Sixteen-letter chemistry aside: an antibody meets a Gordonia DUF222 protein

The target is a DUF222 domain-containing protein from Gordonia, and this sequence may be just one domain of it: MSHRVDRLDAGLADLVDRVGADDLSPCLYSLAITVMSAVDTGDDTEVTAALTELKERGSVAPSSALQINSLLSQYEQRAFAARRRGDQAARERAFFQARALNCVAHVIGADRGGRPARDRLRDATYEAAVACRGPAAVRSVLIRYAG

The starting design is an antibody Fv, with a heavy and a light chain: VH: EVQLQQSGPELVKPGASVKMSCKASGYTYTSIAMHWVKQKPGQGLEWIGYIFFSDGDTKYNEKFKGKATLTSDKSSSTAYMELSSLTSEDSAVYYCARIFLSQYWGQGTLVTVSA VL: DIVMTQSPATLSVTPGDRVSLSCRASQSVHIHLHWYRQKSHESPRLLIKYAFRLASGIPSRFSGSGSGSDFTLSINSVEPEDVGVYYCQNVDETPLTFGSGTKLEIK

Co-folded model of the target and the binder:
Amino acid sequence: MSHRVDRLDAGLADLVDRVGADDLSPCLYSLAITVMSAVDTGDDTEVTAALTELKERGSVAPSSALQINSLLSQYEQRAFAARRRGDQAARERAFFQARALNCVAHVIGADRGGRPARDRLRDATYEAAVACRGPAAVRSVLIRYAG
Amino acid sequence: EVQLQQSGPELVKPGASVKMSCKASGYTYTSIAMHWVKQKPGQGLEWIGYIFFSDGDTKYNEKFKGKATLTSDKSSSTAYMELSSLTSEDSAVYYCARIFLSQYWGQGTLVTVSA
Amino acid sequence: DIVMTQSPATLSVTPGDRVSLSCRASQSVHIHLHWYRQKSHESPRLLIKYAFRLASGIPSRFSGSGSGSDFTLSINSVEPEDVGVYYCQNVDETPLTFGSGTKLEIK
């Protein structure tokens, strides 16, 4: 059964599968950095702290994960509000900001269930490709980690 | 605004120990580490190690194991470094810093080891 | 330990010049590389994080490029206040080693 990332770009799922077990964590982190470089999320203090915690410890505290989910909800609400008032530019900005935060949420494991790193990488890859408006930046990250 | 305020300069004799401090003020994150960096006069930068405020967990550059000891006090947001068995090779400026995405550097603590 | 090799050791330039500073890692650090400038008697100041991301408050004349083991810091029009020593740092894995530095001087 194909992953939704293959519907965006057929080769991305294959690249994810080729990332070695020891390279999954650094790959996830680099993907988040790439997304945060491509998308202006405004005040990203909470994201910066969560990613730093992840880099230093290999995981984030539940309170850090909750902060990221709260921030994601805020950007989703901004997109809904902009759509309602017909502000297409603001809607578009908030949409891509929310997709960037979805990528970060997968990277830090903020979703329920403590999913395996490769499964998180598949979902983070999909969200990153959406946030970056195409697969090119994401493919560049994955190629550097794939064996 | 986050600020890292380090303790003042130290003039110490060979063989002694010195303990310096780095106080974090402003909005600070206890879940990320405080790093320490050495710079001998006119020379480059060497990473010493880090400590987490939250639980005191540490990581050391192997070169500084036995020389540097990192401790912290979470309640005062202060990190400490103790240097033992001082020699002239320990004369340097020592910085505390936050590394990675959120970067802040202390002003440095000058240690001079003189007979 | 990852060895960070910077070149040149010293670079003498005229204001307005475009310059490039090189940093090579002994093994891949992916994009996990920072660039700093240190002025005389000051703490290091972050210029570029993660190979290419400009740090807050840093002028747009600074840019970074590269990935893996070969990295470049570029200044597209040097100003007199850019004098100092430039360091790269491995932030991929501990020990978080620094390069030996490139001293930038004005002729």
């Amino acid at each position: 059964m194909s992953h939704r990332v293959d519907r965006l770009d057929a080769g991305l799922a294959d690249l994810v599968d080729r990332v070695g077990a020891d390279d999954l964590s650094p790959c996830l982190y680099s993907l988040a950095i790439t997304v945060m470089s491509a998308v202006d999320t405004g005040d990203d203090t909470e994201v910066t702290a969560a990613l730093t915690e992840l880099k230093e410890r290999g995981s984030v505290a539940p309170s850090s994960a909750l902060q990221i989910n709260s921030l994601l909800s805020q950007y989703e609400q901004r997109a809904f509000a902009a759509r309602r008032r017909g502000d297409q530019a603001a809607r578009e900005r908030a949409f891509f900001q929310a997709r960037a935060l979805n990528c970060v949420a997968h990277v830090i494991g903020a979703d329920r269930g403590g999913r395996p790193a490769r499964d998180r990488l598949r979902d983070a890859t999909y969200e990153a490709a959406v946030a970056c408006r195409g697969p090119a930046a994401v493919r560049s990250v994955l190629i550097r980690y794939a064996g | 605004e986050v600020q890292l305020q380090q303790s003042g300069p130290e003039l110490v004799k060979p063989g002694a120990s010195v303990k310096m401090s780095c106080k974090a003020s402003g909005y600070t994150y206890t879940s990320i580490a405080m790093h320490w960096v050495k710079q001998k006069p006119g020379q480059g930068l060497e990473w010493i190690g880090y400590i987490f405020f939250s639980d005191g967990d540490t990581k050391y550059n192997e070169k500084f194991k036995g020389k540097a000891t990192l401790t912290s006090d979470k309640s005062s947001s202060t990190a400490y470094m103790e240097l033992s068995s001082l020699t002239s090779e320990d004369s340097a400026v020592y910085y505390c810093a936050r590394i990675f995405l959120s970067q802040y550097w202390g002003q440095g603590t000058l240690v001079t080891v003189s007979a | 330990d990852i060895v960070m090799t910077q070149s040149p050791a010293t670079l003498s330039v005229t204001p307005g010049d475009r310059v490039s500073l090189s940093c090579r890692a002994s093994q891949s650090v992916h994009i996990h590389l920072h660039w700093y400038r240190q002025k005389s008697h000051e703490s290091p100041r972050l210029l570029i994080k993660y190979a290419f991301r400009l740090a807050s408050g840093i002028p747009s004349r600074f840019s970074g490029s590269g990935s893996g083991s070969d990295f470049t810091l570029s200044i597209n029009s040097v100003e007199p206040e850019d004098v100092g020593v430039y360091y790269c740092q491995n932030v991929d894995e501990t020990p978080l080693t620094f390069g030996s530095g490139t001293k930038l001087e004005i002729k």

Numbering runs sequentially along each chain, not by an antibody scheme. Binder residues are labelled heavy or light, and unlabelled residues are the target's.

The heavy chain lies along the target helix running from Thr45 to Arg57. Heavy Ala33 and His35 hydrogen-bond to Glu56, heavy Asp55 forms a salt bridge with Arg57, and CDR-H3 reaches across to Ile33. The light chain covers the neighbouring helix around Tyr29 and Ser30, bonds to Lys55, and touches Arg144 and Tyr145 near the C-terminus.

Nothing here is measured in a lab: structures are predicted, and each outcome is judged by a model's score for the interface. Every round mutates the parent, meaning the best design so far.

Round 1. Heavy Asp55Ser and Leu101Ala come with light Val91Ser and Asp92Ser. Heavy Asp55 pairs with Arg57, heavy Leu101 rests against Ile33, Thr48 and Leu51, and both light residues bond to Lys55 through their backbones. The modelled interface deteriorates sharply, and the parent stays. The variant cannot be placed reliably on the target. Losing a salt bridge and nonpolar bulk together may be too much, but no single mutation can be blamed.

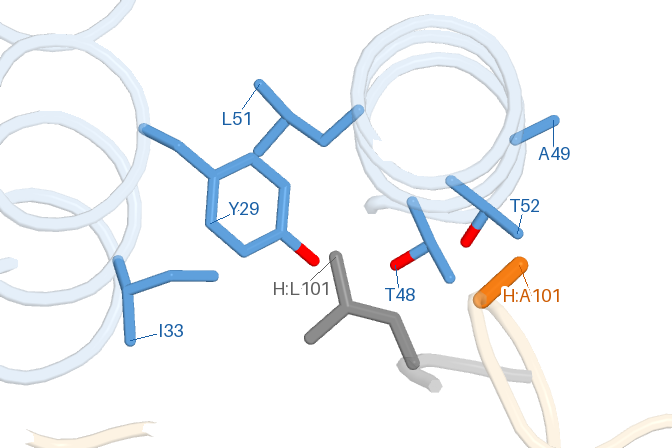
Heavy Leu101Ala overlaid on the parent's pose near Ile33, Thr48 and Leu51, with the old side chain gray, the new one orange and target residues blue. The close-ups each come from a single predicted structure, whose polar contacts are dashed; the description keeps to bonds found in a majority of the models.

Round 2. Heavy Ser102Arg is paired with light Val91Ile. The serine only grazes Thr48 and Thr52, while the valine's backbone bonds to Lys55. This variant is inferior by the score and is dropped. The arginine lies against Thr48 and forms a salt bridge with Asp44, and the isoleucine keeps the backbone bond. These reasonable-looking contacts do not explain the loss.

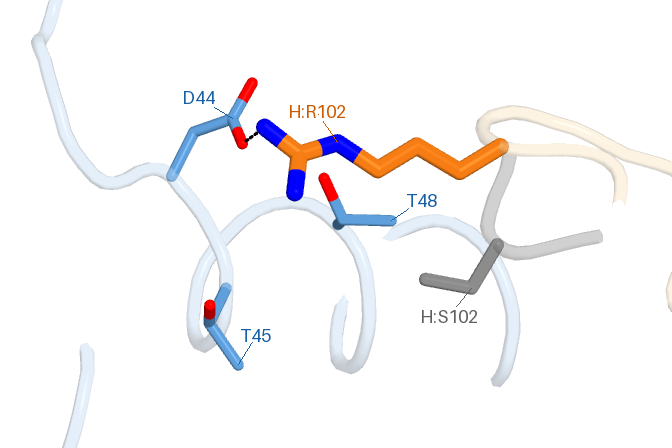
Heavy Ser102Arg beside Asp44, Thr45 and Thr48.

Round 3. Heavy Ser31Arg replaces a small CDR-H1 residue that touches Glu53. The mutation is expected to enhance affinity and enters the parent. Arginine keeps the Glu53 contact and extends to hydrogen-bond with Ser64 and Gln67. Its reach probably helps, as may a positive charge beside an acidic residue.

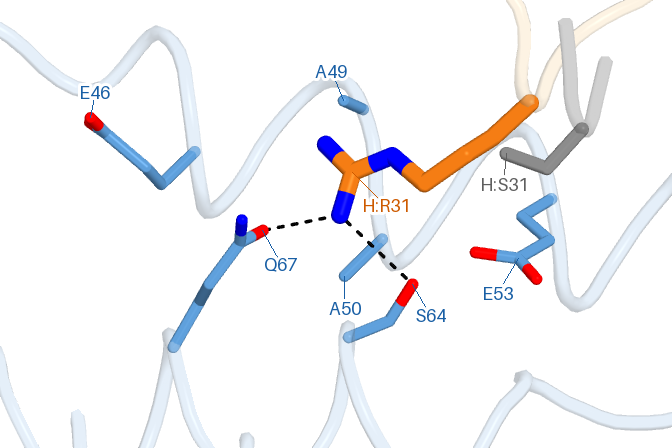
Heavy Ser31Arg with Glu53, Ser64 and Gln67.

Round 4. The mutations are heavy Arg31Trp and Ile32Arg, plus light Phe52Val and Val91Ile. Heavy Arg31 contacts Glu53, Ser64 and Gln67, and heavy Ile32 sits on Ala49, Thr52 and Glu53. Light Phe52 skims Arg144, and light Val91 bonds to Lys55. Predicted affinity falls steeply, so the parent is kept. No trustworthy pose emerges. Removing the arginine's hydrogen bonds and pressing a charge against the helix are both plausible causes.

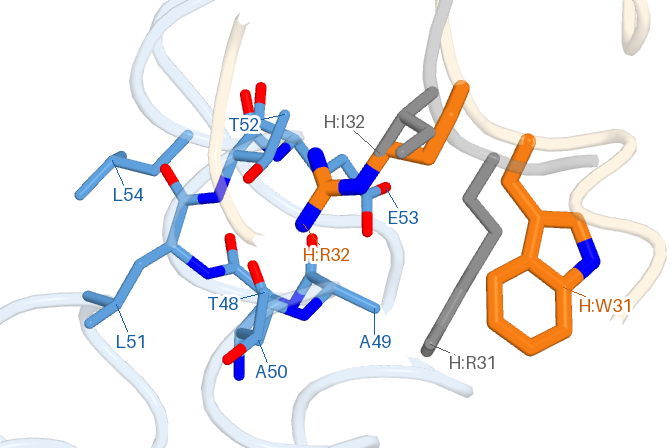
Heavy Arg31Trp and Ile32Arg laid onto the parent's pose near Ala49, Thr52 and Glu53.

Round 5. Heavy Phe100Tyr and Ser102Phe both alter CDR-H3. The original phenylalanine lies on Thr52, Lys55 and Glu56, while the serine hardly reaches Thr48 and Thr52. The modelled interface improves, and both carry forward. Heavy Tyr100 keeps the same neighbours. Heavy Phe102 spreads over Thr45, Thr48, Ala49 and Thr52, and the backbones of heavy 101 and 102 now bond to Thr52, although heavy Ser54 loses its bond to Arg57. Small, methyl-bearing side chains offer a good bed for a ring, which may explain the gain, though the two mutations are not separated here.

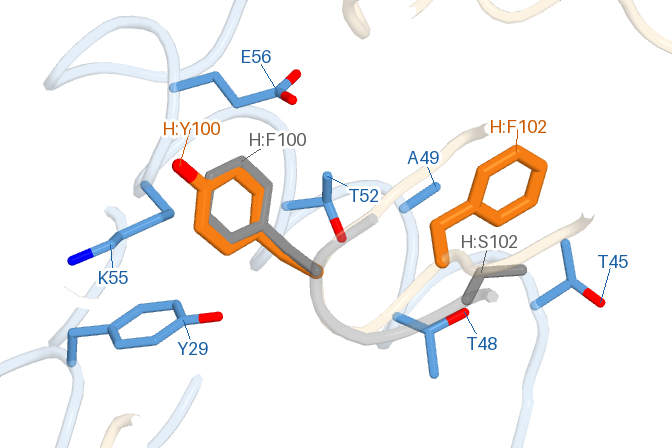
Heavy Phe100Tyr and Ser102Phe along Thr45, Thr48, Ala49, Thr52, Lys55 and Glu56.

Round 6. Heavy Phe52Tyr adds a hydroxyl to the CDR-H2 ring resting on Glu56 and Arg57. By the score, the result is far inferior, and it is discarded. The tyrosine gains a hydrogen bond to Glu56, but CDR-H3 loses its backbone bonds to Thr52. Accommodating the hydroxyl may nudge the heavy chain out of its fit along the helix.

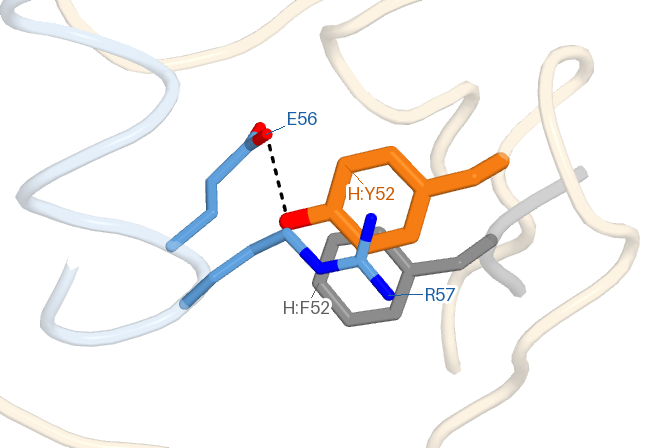
Heavy Phe52Tyr next to Glu56 and Arg57.

Round 7. Heavy Phe102His swaps the ring covering Thr45, Thr48, Ala49 and Thr52 for a smaller, polar one. This is expected to reduce affinity, so phenylalanine stays. Histidine contacts only Thr48, where it makes a hydrogen bond, and the backbone bonds to Thr52 disappear. Broad nonpolar coverage seems worth more here than a polar contact.

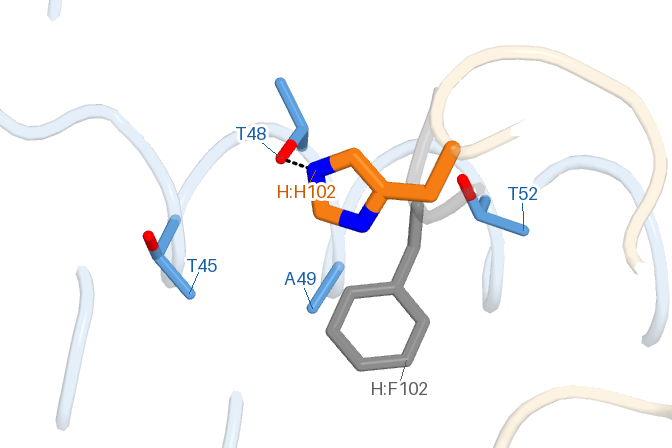
Heavy Phe102His with Thr45, Thr48, Ala49 and Thr52.

Round 8. Heavy Phe52Trp, Asp55Glu and Leu101Thr join light Phe52Trp. Heavy Phe52 sits on Glu56 and Arg57, heavy Asp55 pairs with Arg57, and heavy Leu101 touches Thr48 and Leu51 and bonds to Thr52. Light Phe52 brushes Ser37. The modelled interface deteriorates badly, leaving the parent in place. With no dependable pose, the cause is uncertain, though round 6 makes extra bulk at heavy 52 a suspect.

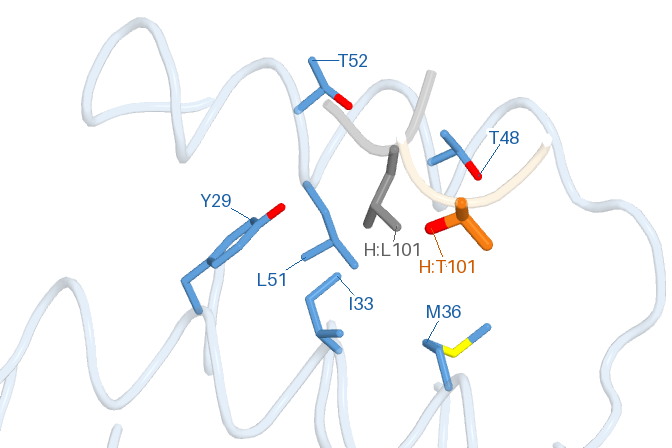
Heavy Leu101Thr near Ile33, Thr48, Leu51 and Thr52.

Round 9. Light His30Phe changes a CDR-L1 residue that leans on Tyr145. The variant is superior by the score and becomes the parent. Phenylalanine contacts Ser30, Val141, Arg144 and Tyr145, and heavy Tyr27 returns to Thr45. The larger, more hydrophobic ring probably fits better where the two target helices meet, among a valine, a tyrosine and an arginine's long stem.

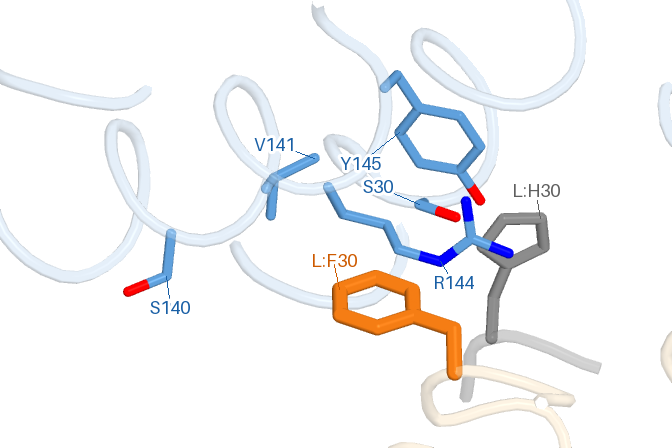
Light His30Phe among Ser30, Val141, Arg144 and Tyr145.

Round 10. Heavy Ile32Leu moves the branch point of a side chain lying on Ala49, Thr52 and Glu53. Predicted affinity is essentially unchanged, and the parent keeps isoleucine. Leucine touches the same residues, while heavy Arg31 gains a backbone hydrogen bond to Arg57. Either aliphatic shape appears to fit.

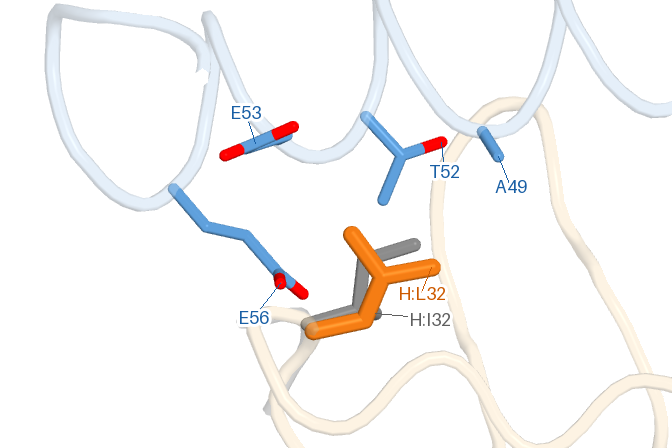
Heavy Ile32Leu against Ala49, Thr52 and Glu53.

Round 11. Heavy Phe102Ile accompanies light Ile31His. The phenylalanine spans Thr45 to Thr52, and the light isoleucine rests on Ile33. The modelled interface deteriorates, and neither is kept. Heavy Ile102 reaches only Thr48 and Ala49, the backbone bonds to Thr52 go, and light His31 scarcely meets Ile33. Both sites lose nonpolar contact, so either could be responsible.

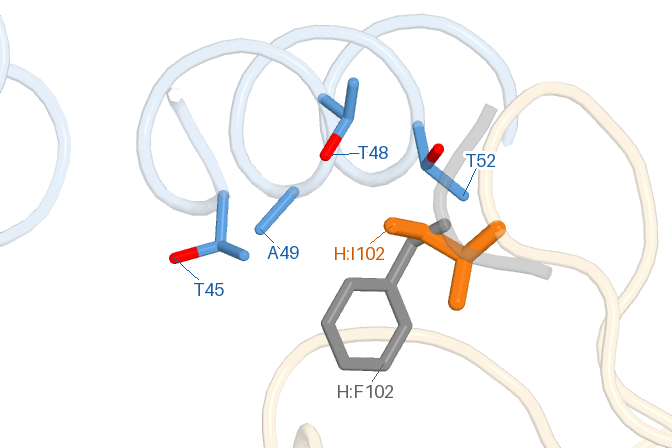
Heavy Phe102Ile beside Thr45, Thr48, Ala49 and Thr52.

Round 12. The heavy chain receives Ile32Leu, Met34Ile, Asp57Lys and Leu101Ala. Heavy Ile32 sits on Ala49, Thr52 and Glu53, while heavy Met34 and Asp57 have no consistent target contact. Heavy Leu101 touches Ile33, Thr48 and Leu51 and bonds to Thr52. Together they are expected to enhance affinity, and all carry forward. Heavy Leu32 keeps the same neighbours, and heavy Ile34 and Lys57 remain off the target. Heavy Ala101 retains Thr48 and the backbone bond. Elsewhere, heavy Tyr29 gains a hydrogen bond to Glu46 and light Arg53 a salt bridge with Asp44. The Fv may be settling slightly differently, but no one mutation earns the credit. Alanine at heavy 101, also present in round 1, is evidently acceptable in this setting.

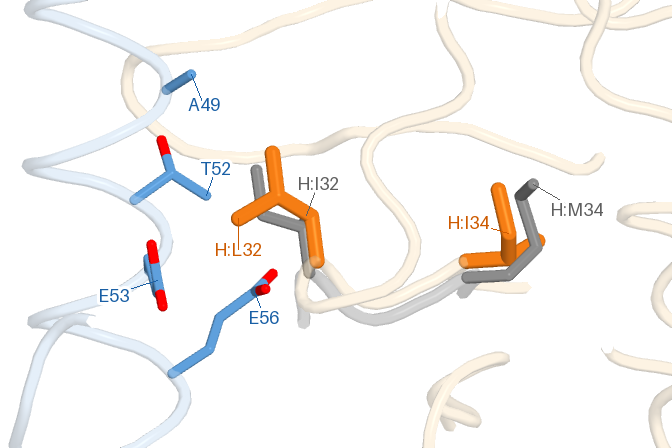
Heavy Ile32Leu and Met34Ile, with Ala49, Thr52, Glu53 and Glu56.

Round 13. Heavy Arg31Glu reverses a charge. In this parent, the arginine forms a salt bridge with Glu53, touches Ala61, and lies close to the like-charged Arg57, with which it shares a backbone bond. The modelled interface deteriorates drastically, and arginine stays. No convincing pose is found. Repulsion from Glu53 likely outweighs any attraction to Arg57.

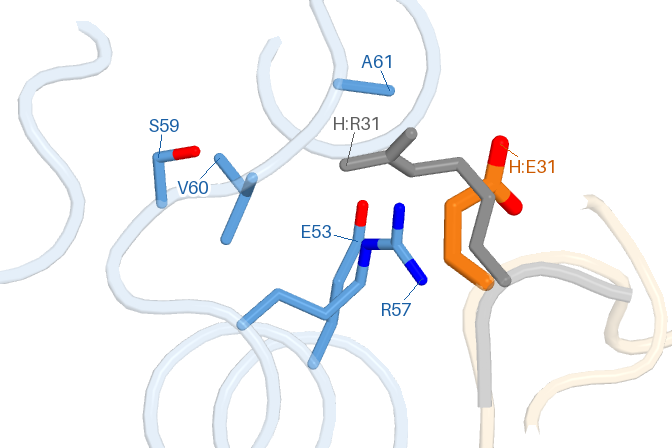
Heavy Arg31Glu overlaid on the parent's pose near Glu53, Arg57 and Ala61.

Round 14. Heavy Leu32Ile is combined with light Phe30Ile. The leucine contacts Ala49, Thr52 and Glu53, and the phenylalanine contacts Ser30, Val141, Arg144 and Tyr145. A large drop in predicted affinity follows, so the parent stands. Heavy Ile32 loses Glu53, while light Ile30 loses Ser30 and Val141. Since the heavy 32 residues were interchangeable in round 10, the missing ring is the likelier cause, although the background has changed since then.

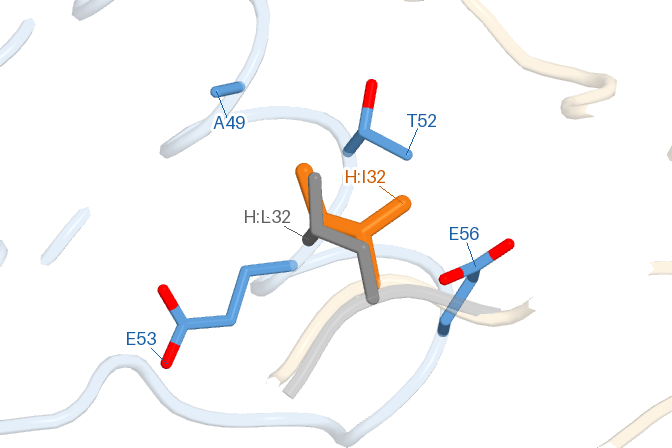
Heavy Leu32Ile with Ala49, Thr52 and Glu53.

Round 15. Heavy Phe52Val, Ala101Ser and Phe102Val arrive with light Arg53Asn. Heavy Phe52 rests on Glu56 and Arg57, heavy Ala101 on Thr48, and heavy Phe102 on Thr45, Thr48 and Ala49. Light Arg53 engages Met36, Ser37 and Asp44. The set is inferior by the score and is not retained. Heavy Val52 just grazes Arg57, heavy Val102 loses Thr45 and its Thr52 bond, and heavy Ser101 matches alanine's contacts. Light Asn53 bonds to Ser37 but gives up the salt bridge. New contacts, including a salt bridge from light Asp92 to Arg144, apparently fail to compensate.

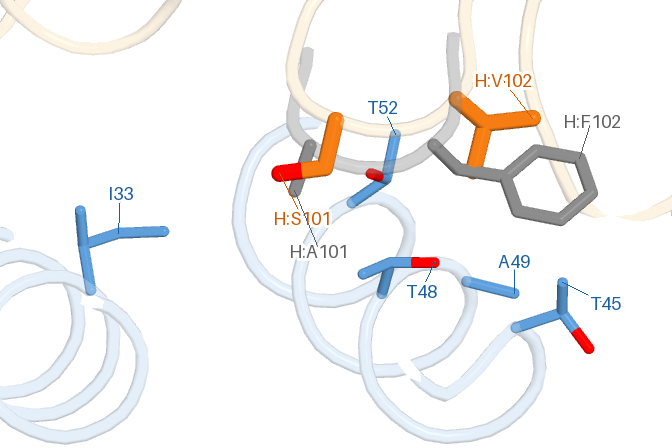
Heavy Phe102Val and Ala101Ser near Thr45, Thr48, Ala49 and Thr52.

Round 16. Heavy Arg31Phe puts a ring in place of the arginine that contacts Glu53, Arg57 and Ala61. It is expected to reduce affinity greatly and is dropped. The pose moves, phenylalanine finds no lasting partner, and heavy Phe102 loses Ala49. This charged patch seems poorly suited to a large nonpolar side chain.

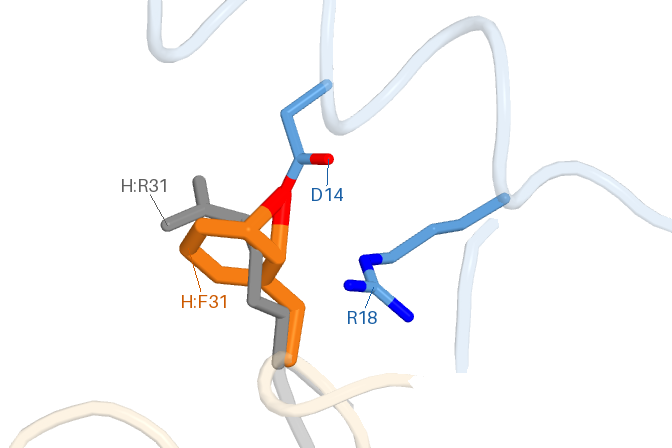
Heavy Arg31Phe, with the parent laid onto the variant's pose and Asp14 and Arg18 drawn.

The best design overall comes from round 12: VH: EVQLQQSGPELVKPGASVKMSCKASGYTYTRLAIHWVKQKPGQGLEWIGYIFFSDGKTKYNEKFKGKATLTSDKSSSTAYMELSSLTSEDSAVYYCARIYAFQYWGQGTLVTVSA VL: DIVMTQSPATLSVTPGDRVSLSCRASQSVFIHLHWYRQKSHESPRLLIKYAFRLASGIPSRFSGSGSGSDFTLSINSVEPEDVGVYYCQNVDETPLTFGSGTKLEIK

It carries heavy Ser31Arg, Ile32Leu, Met34Ile, Asp57Lys, Phe100Tyr, Leu101Ala and Ser102Phe, plus light His30Phe. It is far superior to the start by the score, and its interface is confidently predicted.

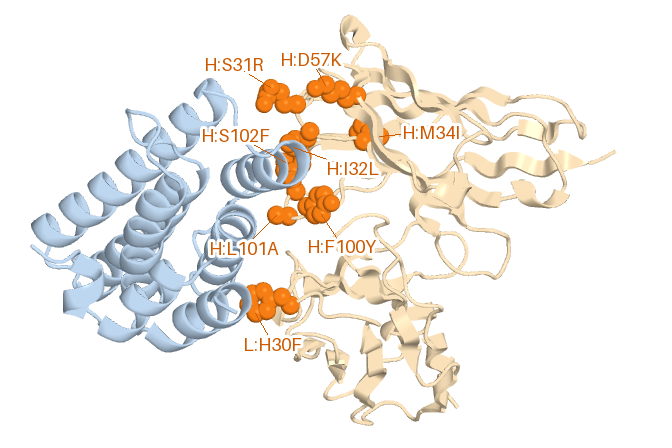
The final complex, with the target pale blue, the binder pale orange and the side chains that differ from the start as orange spheres.

The predictions favor a binder that follows the Thr45 to Arg57 helix and also reaches the C-terminal one. Phenylalanine is preferred at heavy 102, over Thr45, Thr48 and Ala49, and at light 30, against Val141, Arg144 and Tyr145. Heavy 31 does best with arginine beside Glu53. Heavy 32 takes leucine or isoleucine, heavy 100 carries an aromatic ring, and heavy 101 can be small, with its backbone bonded to Thr52. The best design also keeps phenylalanine at heavy 52, hydrogen bonds from heavy Ala33 and His35 to Glu56, and salt bridges from heavy Asp55 to Arg57 and light Arg53 to Asp44, though those polar contacts are not tested alone. The predictions argue against acidic or aromatic residues at heavy 31, tyrosine at heavy 52, and smaller or polar replacements for the rings at heavy 102 and light 30.